# Substitutions in a nanobody against a RusA family endodeoxyribonuclease

The target is a RusA family crossover junction endodeoxyribonuclease from Alphaproteobacteria.

Target sequence: MSVELEFPIEFVVQGTPVSLQAKRAEALKAWRTRVREASYSGLPEGHFSTDRPVSVTLYYFPDGQMQGDVDNIVKPVLDALCRHIYFDDHQVERVWVQKFEPGRLFEFRQPSKALSEALTGPKPLLYVRLGDDPTEGLV

Starting nanobody, numbered sequentially rather than by an antibody scheme: QLQLVESGGGLVQAGGSLRLSCTASGSIDQMGWFRQGPGKEREFVAVIYSDGDYTYYVDSVKGRFTISRDNAKNTLYLQMNSLKSEDTAVYYCAARGRFGGKATTYWGKGTRVTVSS

Predicted structure:
Amino acid sequence: MSVELEFPIEFVVQGTPVSLQAKRAEALKAWRTRVREASYSGLPEGHFSTDRPVSVTLYYFPDGQMQGDVDNIVKPVLDALCRHIYFDDHQVERVWVQKFEPGRLFEFRQPSKALSEALTGPKPLLYVRLGDDPTEGLV
Amino acid sequence: QLQLVESGGGLVQAGGSLRLSCTASGSIDQMGWFRQGPGKEREFVAVIYSDGDYTYYVDSVKGRFTISRDNAKNTLYLQMNSLKSEDTAVYYCAARGRFGGKATTYWGKGTRVTVSS
Repeated sequence: MSVELEFPIEFVVQGTPVSLQAKRAEALKAWRTRVREASYSGLPEGHFSTDRPVSVTLYYFPDGQMQGDVDNIVKPVLDALCRHIYFDDHQVERVWVQKFEPGRLFEFRQPSKALSEALTGPKPLLYVRLGDDPTEGLV
Repeated sequence: QLQLVESGGGLVQAGGSLRLSCTASGSIDQMGWFRQGPGKEREFVAVIYSDGDYTYYVDSVKGRFTISRDNAKNTLYLQMNSLKSEDTAVYYCAARGRFGGKATTYWGKGTRVTVSS
């Protein structure tokens, strides 16, 4: 049996992401726990952390106009995955974060099963993808 | 090279308890337990990270098994309670650490647990 992670790793986290600026430490801890628990849907049973460089894509789908800045949701998610999917955050080579508020038109070409689930699922939610090619999508 | 030595396996009646130990020859980032039942593939049981804050378990053992480690002794434990016949397996200690920036996985030889009705 292989314990090595295979990429991409994709999952959906239900709820509103907690900002790094959150005034309640309990909310931040609970959010990181939710991210970690949701990640199991995209992971094999029995994994150890990867030592490979990783890229991270975060698509946030709020149920209305987003409160706060989109970049403030990044660090709590990366912390939740540290010492779980990867050993430390120096392995994260690229982060793409984008919000998709209702009432605006977006097109996703050939979305994965997980992204399709996010697009049609109840909002708010966060779609997360980890890849092993940090040059993916360079223009 | 890191060496892992398991102990604590044996014969136990269903509903009983058993504690497995695994001693590592050095410090390591992540440790876990895997098991292989008769005629089955090796499966994940539980993992723990070096600081002990993060653990997770396969669903079939949640609430019954507890993974822990003693970093001063480089020792990993698995407390197994409310044992079922389905828990009969060879239990393997595994560890994953970085050496020269590359992660390497180490395996113990296993310790046998037999749960009788």

All structures and changes in binding described here are computed, not measured.

Step 1. Y56→S/R98→S is expected to hurt relative to the starting design, the first incumbent. Binder Y56 rests against target Y40, and serine replaces that packing with a hydrogen bond. Binder R98 lies on target F87 and forms a salt bridge with target D88, while S98 does neither. Lost packing surface at either site could explain the result.

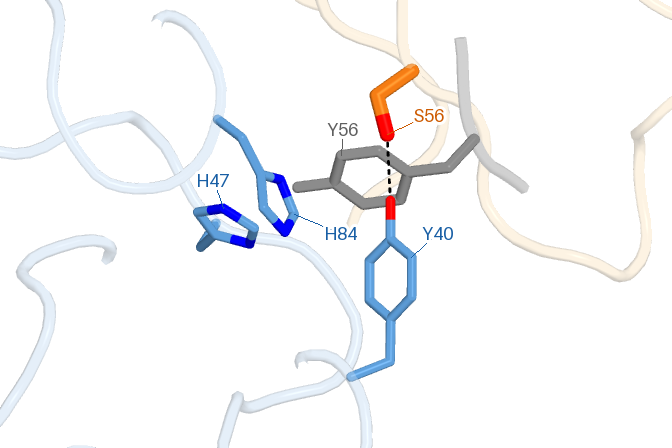
Y56→S, with the old side chain in gray, the new one in orange, and target Y40, H47 and H84 in blue. Only one of the repeated predictions is pictured each time, with dashes for its possible hydrogen bonds; the discussion ignores those that don't recur across predictions.

Step 2. M31→F/R98→F leaves predicted binding about level, and the incumbent stays. Binder residue 31 only grazes target F48 in either form. F98 gives up the salt bridge but packs against target D51 and F87, while binder D29 gains a salt bridge to target R83. These exchanges may roughly cancel.

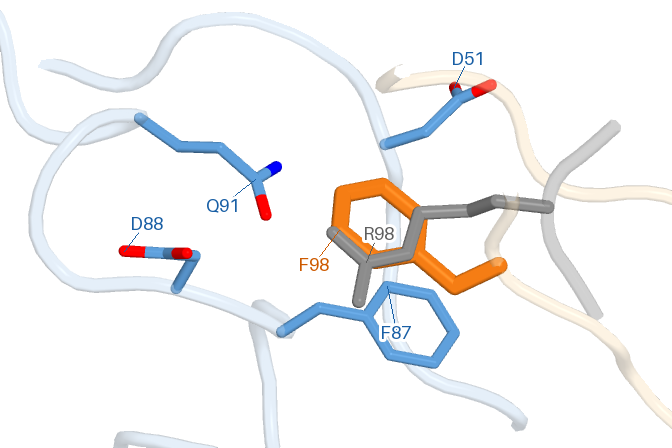
R98→F beside target D51, F87 and D88.

Step 3. A94→M/R98→N gives a predicted loss. M94 meets target F48 as alanine does, and N98 keeps target F87 but loses the salt bridge. Binder Q30 also stops packing against F48, and binder F34 leaves target V3. The larger methionine may disturb its neighbours, though its effect cannot be separated from that of N98.

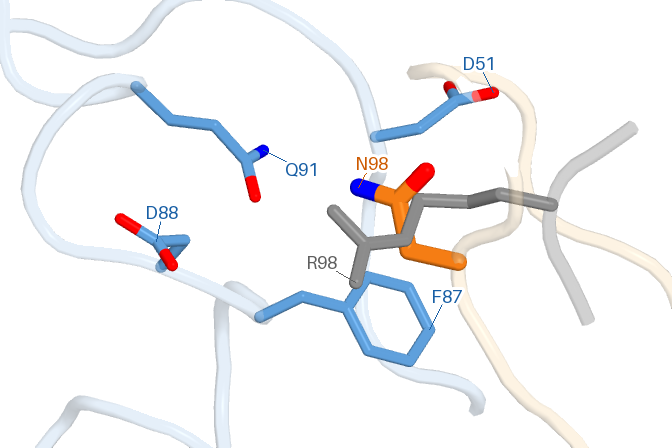
R98→N with target D51, F87 and D88.

Step 4. Y49→D/R98→A is expected to hurt. The ring of binder Y49 lies against target R83 and H84, whereas the short aspartate scarcely reaches target R36 and R83, despite its complementary charge. A98 makes no lasting contact, so both positions surrender packing with little in return.

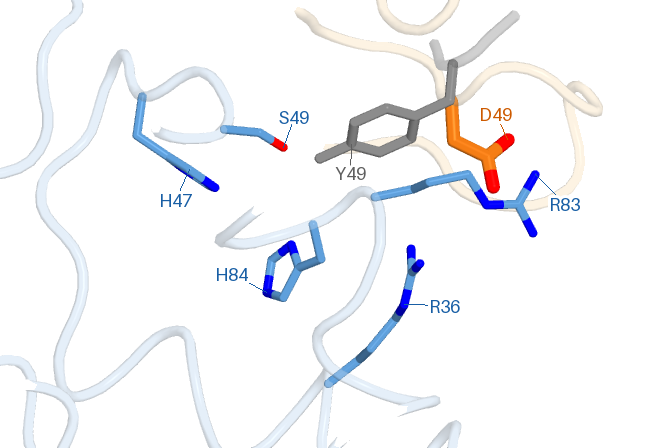
Y49→D near target R36, R83 and H84.

Step 5. Q30→F/K102→H brings a large predicted loss. Binder Q30 packs against target F48 and hydrogen-bonds to the backbone and side chain of target S49, while binder K102 only brushes target D51. A phenylalanine side chain cannot make those bonds, which is a plausible cause, but the variant cannot be placed reliably on the target.

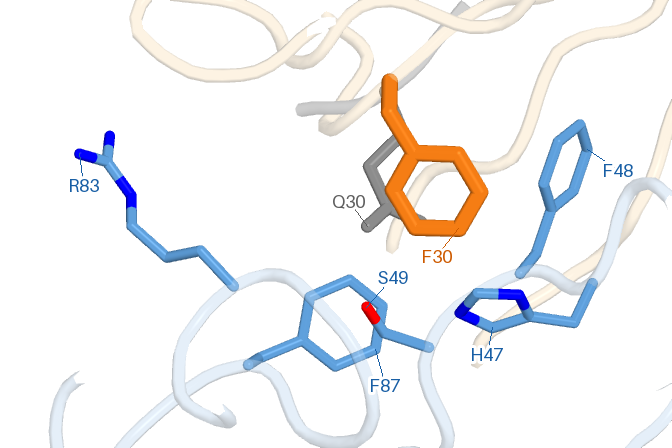
Q30→F with target F48, S49 and F87.

Step 6. For Q30→E/Y49→Q/R96→Y, the prediction is a loss. E30 preserves the bonds to target S49, but Q49 only skims target R83 and H84. Y96 packs against target F48 and F87 and bonds to target D51, forfeiting the arginine's links to target E4 and the S49 backbone. Binder A103 also loses its backbone bond to target D51. The cost probably arises at binder position 49, 96 or both.

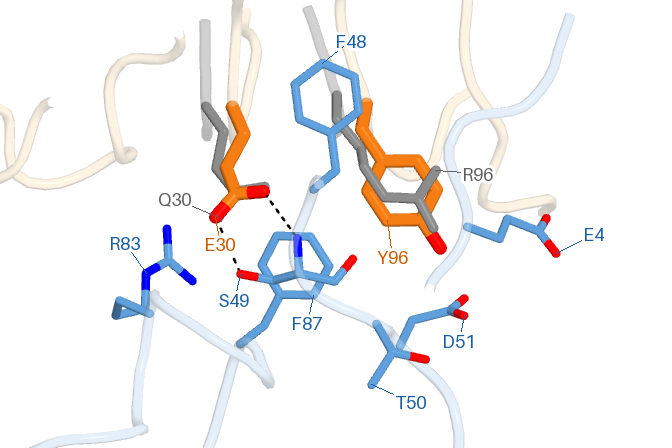
R96→Y and Q30→E among target E4, F48, S49, D51 and F87.

Step 7. Q30→E/Y49→F/R98→L is expected to help and becomes the incumbent. E30 retains the glutamine's contacts and adds packing against target S49 and F87. F49 keeps target R83 and H84 and also meets target H47. L98 covers target D51 and F87 without a salt bridge, suggesting, as in step 2, that a sizeable nonpolar side chain serves here. No substitution can be credited alone.

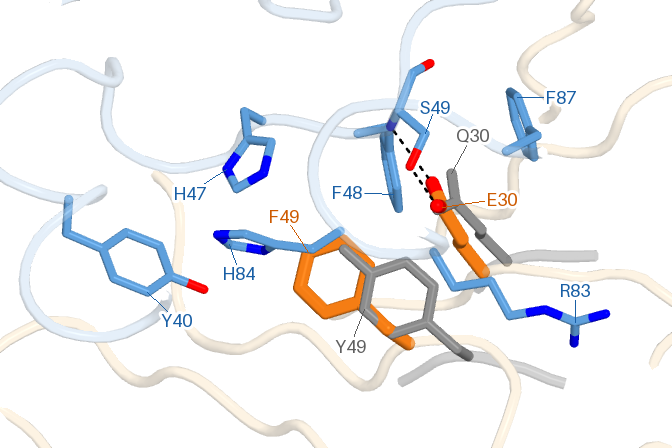
Q30→E and Y49→F with target H47, F48, S49, R83, H84 and F87.

Step 8. D51→S/G52→D yields a predicted gain, and both substitutions are carried forward. Binder D51 pairs with target R83, while binder G52 has no stable partner. Afterwards, S51 packs against R83 and hydrogen-bonds to target R36 and the backbone of target C82, and D52 forms salt bridges with target R32 and R36. Moving the carboxylate one position along appears to match this arginine-rich patch better.

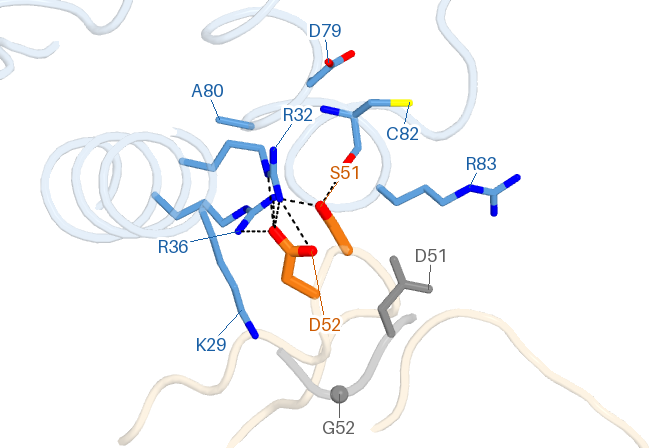
D51→S and G52→D near target R32, R36, C82 and R83, with the old binder laid onto the new pose.

Step 9. E30→N/F49→Y is expected to hurt substantially. N30 still bonds to target S49 but no longer packs against it or target F87. Y49 adds hydrogen bonds to target Y40 and H47, while binder D52 loses its salt bridge to target R32. Accommodating the hydroxyl may shift the binder, and the lost charge at position 30 may also matter.

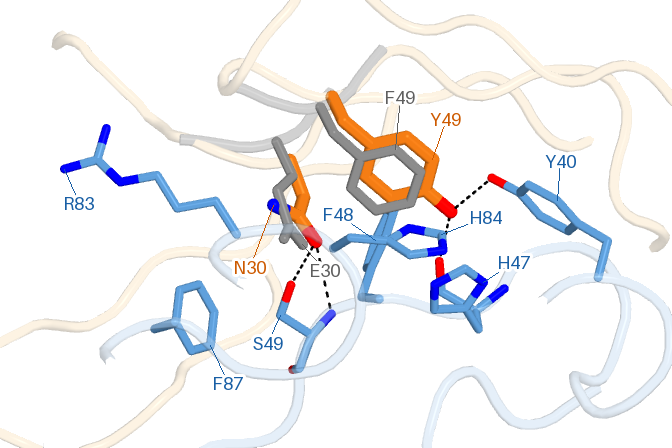
E30→N and F49→Y with target Y40, H47, S49 and F87.

Step 10. E30→N/S51→D produces a predicted loss. N30 behaves as in step 9. Binder D51 finds no steady partner, so the serine's bonds to target R36 and C82 disappear, and binder D52 again loses target R32. Adjacent carboxylates may suit this patch less well than a serine beside an aspartate.

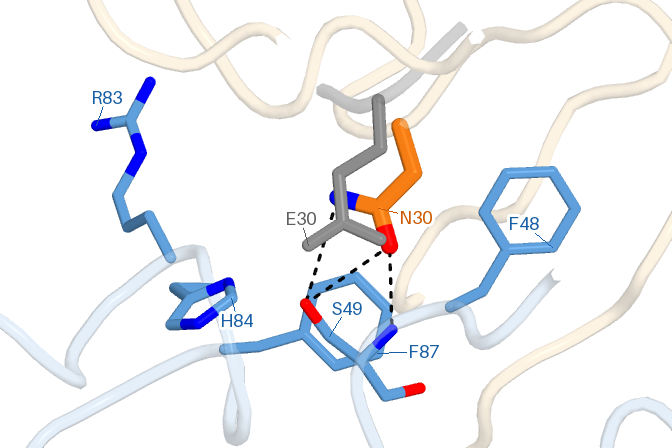
E30→N beside target F48, S49 and F87.

Step 11. With E30→Q/F49→Y/D52→G, the predicted loss is large. Q30 maintains the bonds to target S49, and Y49 bonds to target H47. Glycine, however, removes the salt bridges to target R32 and R36, and binder S51 loses its bond to R36. Releasing these arginines probably contributes, although the tyrosine is shared with step 9.

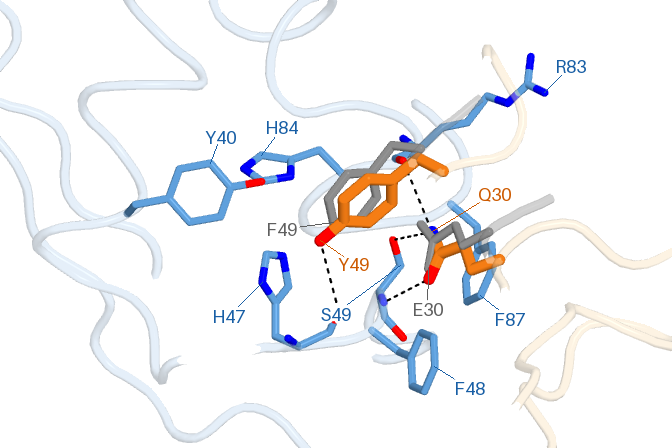
E30→Q and F49→Y among target H47, F48, S49, R83 and H84.

Step 12. M31→N/F49→Y/L98→D is expected to hurt greatly. In the incumbent, M31 hardly reaches target F48, F49 rests on target H47 and H84, and L98 covers target F87. The variant's modelled position is too uncertain for contacts to explain the result, though aspartate would seem a poor replacement for leucine against an aromatic ring.

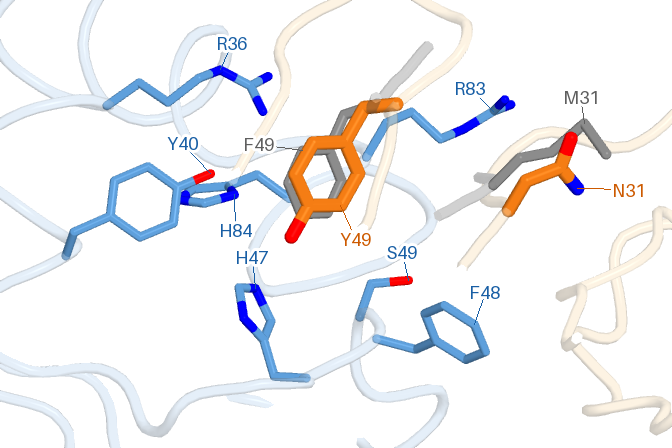
F49→Y and M31→N with target H47, F48 and H84.

Step 13. E30→D/R96→A is a predicted gain and becomes the incumbent. The shorter D30 keeps target F48 and the bonds to target S49, though it leaves target F87. A96 retains only the packing against F48, giving up the arginine's salt bridge to target E4 and its contacts with S49 and F87. Meanwhile, binder S51 gains a bond to the backbone of target D79, and binder L98 and T105 reach target D51 and F48, respectively. Smaller side chains may let the surrounding residues settle more closely.

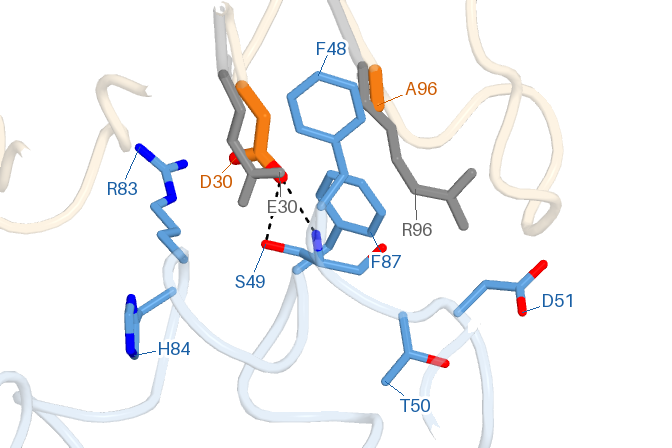
E30→D and R96→A near target F48, S49, D51 and F87.

Step 14. D30→Y/F49→L/T105→Q carries a large predicted loss. Y30 bonds to the backbone of target H47 instead of to target S49. L49 keeps target H84 but loses H47 and R83. Q105 adds a hydrogen bond to target S2, while binder S51 loses its bond to target R36. As step 5 also suggests, a ring seems ill suited to binder position 30.

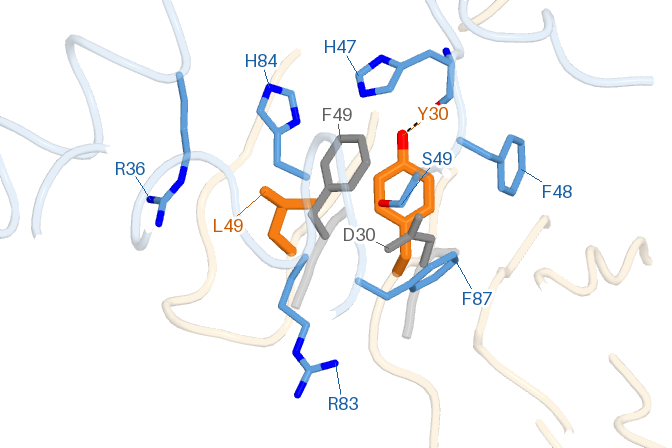
D30→Y and F49→L with target H47, S49, R83 and H84.

Step 15. D29→N/Y56→K is expected to hurt. Binder residue 29 touches target F87 in either form. Y56 spans target Y40 and E45, whereas lysine keeps only Y40 and forms no salt bridge with E45. Binder S51 also loses its bond to target D79. Together with step 1, this suggests a preference for the ring at position 56.

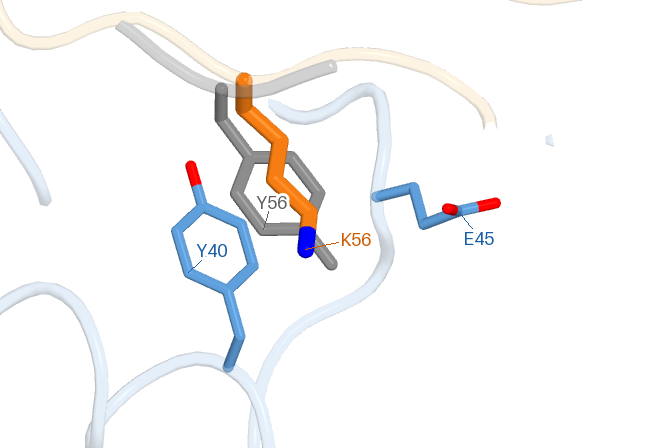
Y56→K beside target Y40 and E45.

Step 16. F49→R/K102→Q leads to a large predicted loss. Binder F49 sits against target H47, R83 and H84, while binder K102 lies at the margin of the interface. No dependable arrangement emerges for the variant, so repulsion between the new arginine and target R83 remains a conjecture.

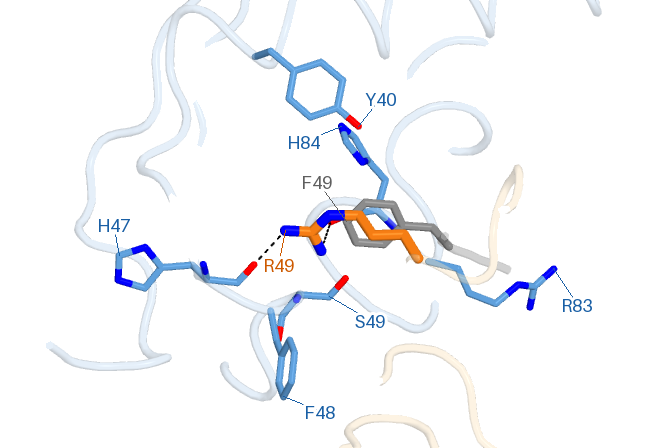
F49→R near target H47, R83 and H84.

The best design is the incumbent from step 13, a large predicted gain over the start. It carries Q30→D/Y49→F/D51→S/G52→D/R96→A/R98→L.

Final sequence: QLQLVESGGGLVQAGGSLRLSCTASGSIDDMGWFRQGPGKEREFVAVIFSSDDYTYYVDSVKGRFTISRDNAKNTLYLQMNSLKSEDTAVYYCAAAGLFGGKATTYWGKGTRVTVSS

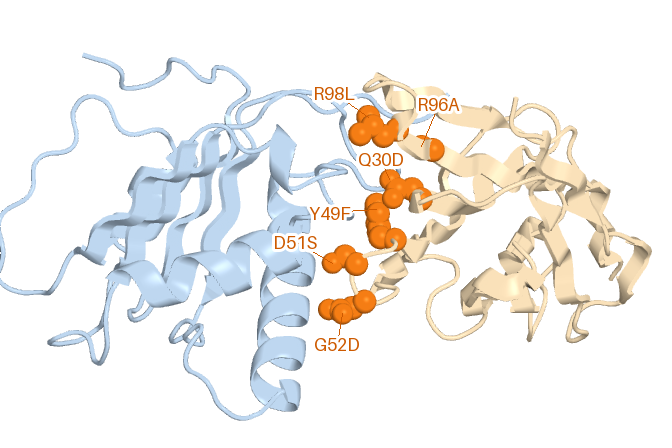
The whole final complex, with the target pale blue, the binder pale orange and the side chains that differ from the start as orange spheres.

Against this target, the predictions favor a binder that surrounds target F48, here with binder D30, F34, V47, A94, A96 and T105. They favor an acidic residue at binder position 30 that hydrogen-bonds to target S49, and alanine suffices at 96 when paired with D30. Phenylalanine is preferred at binder position 49, against target H47, R83 and H84. Serine at 51 and aspartate at 52 together engage target R32, R36 and the backbone around C82. Tyrosine at binder position 56 covers target Y40, and leucine at 98 covers target F87.

The predictions disfavor designs with a ring or asparagine at binder position 30, a replacement for phenylalanine at 49 (even tyrosine), loss of the serine–aspartate pair, loss of the ring at 56, or a short side chain at 98. Because every step combines substitutions, each of these preferences is an inference rather than an isolated effect.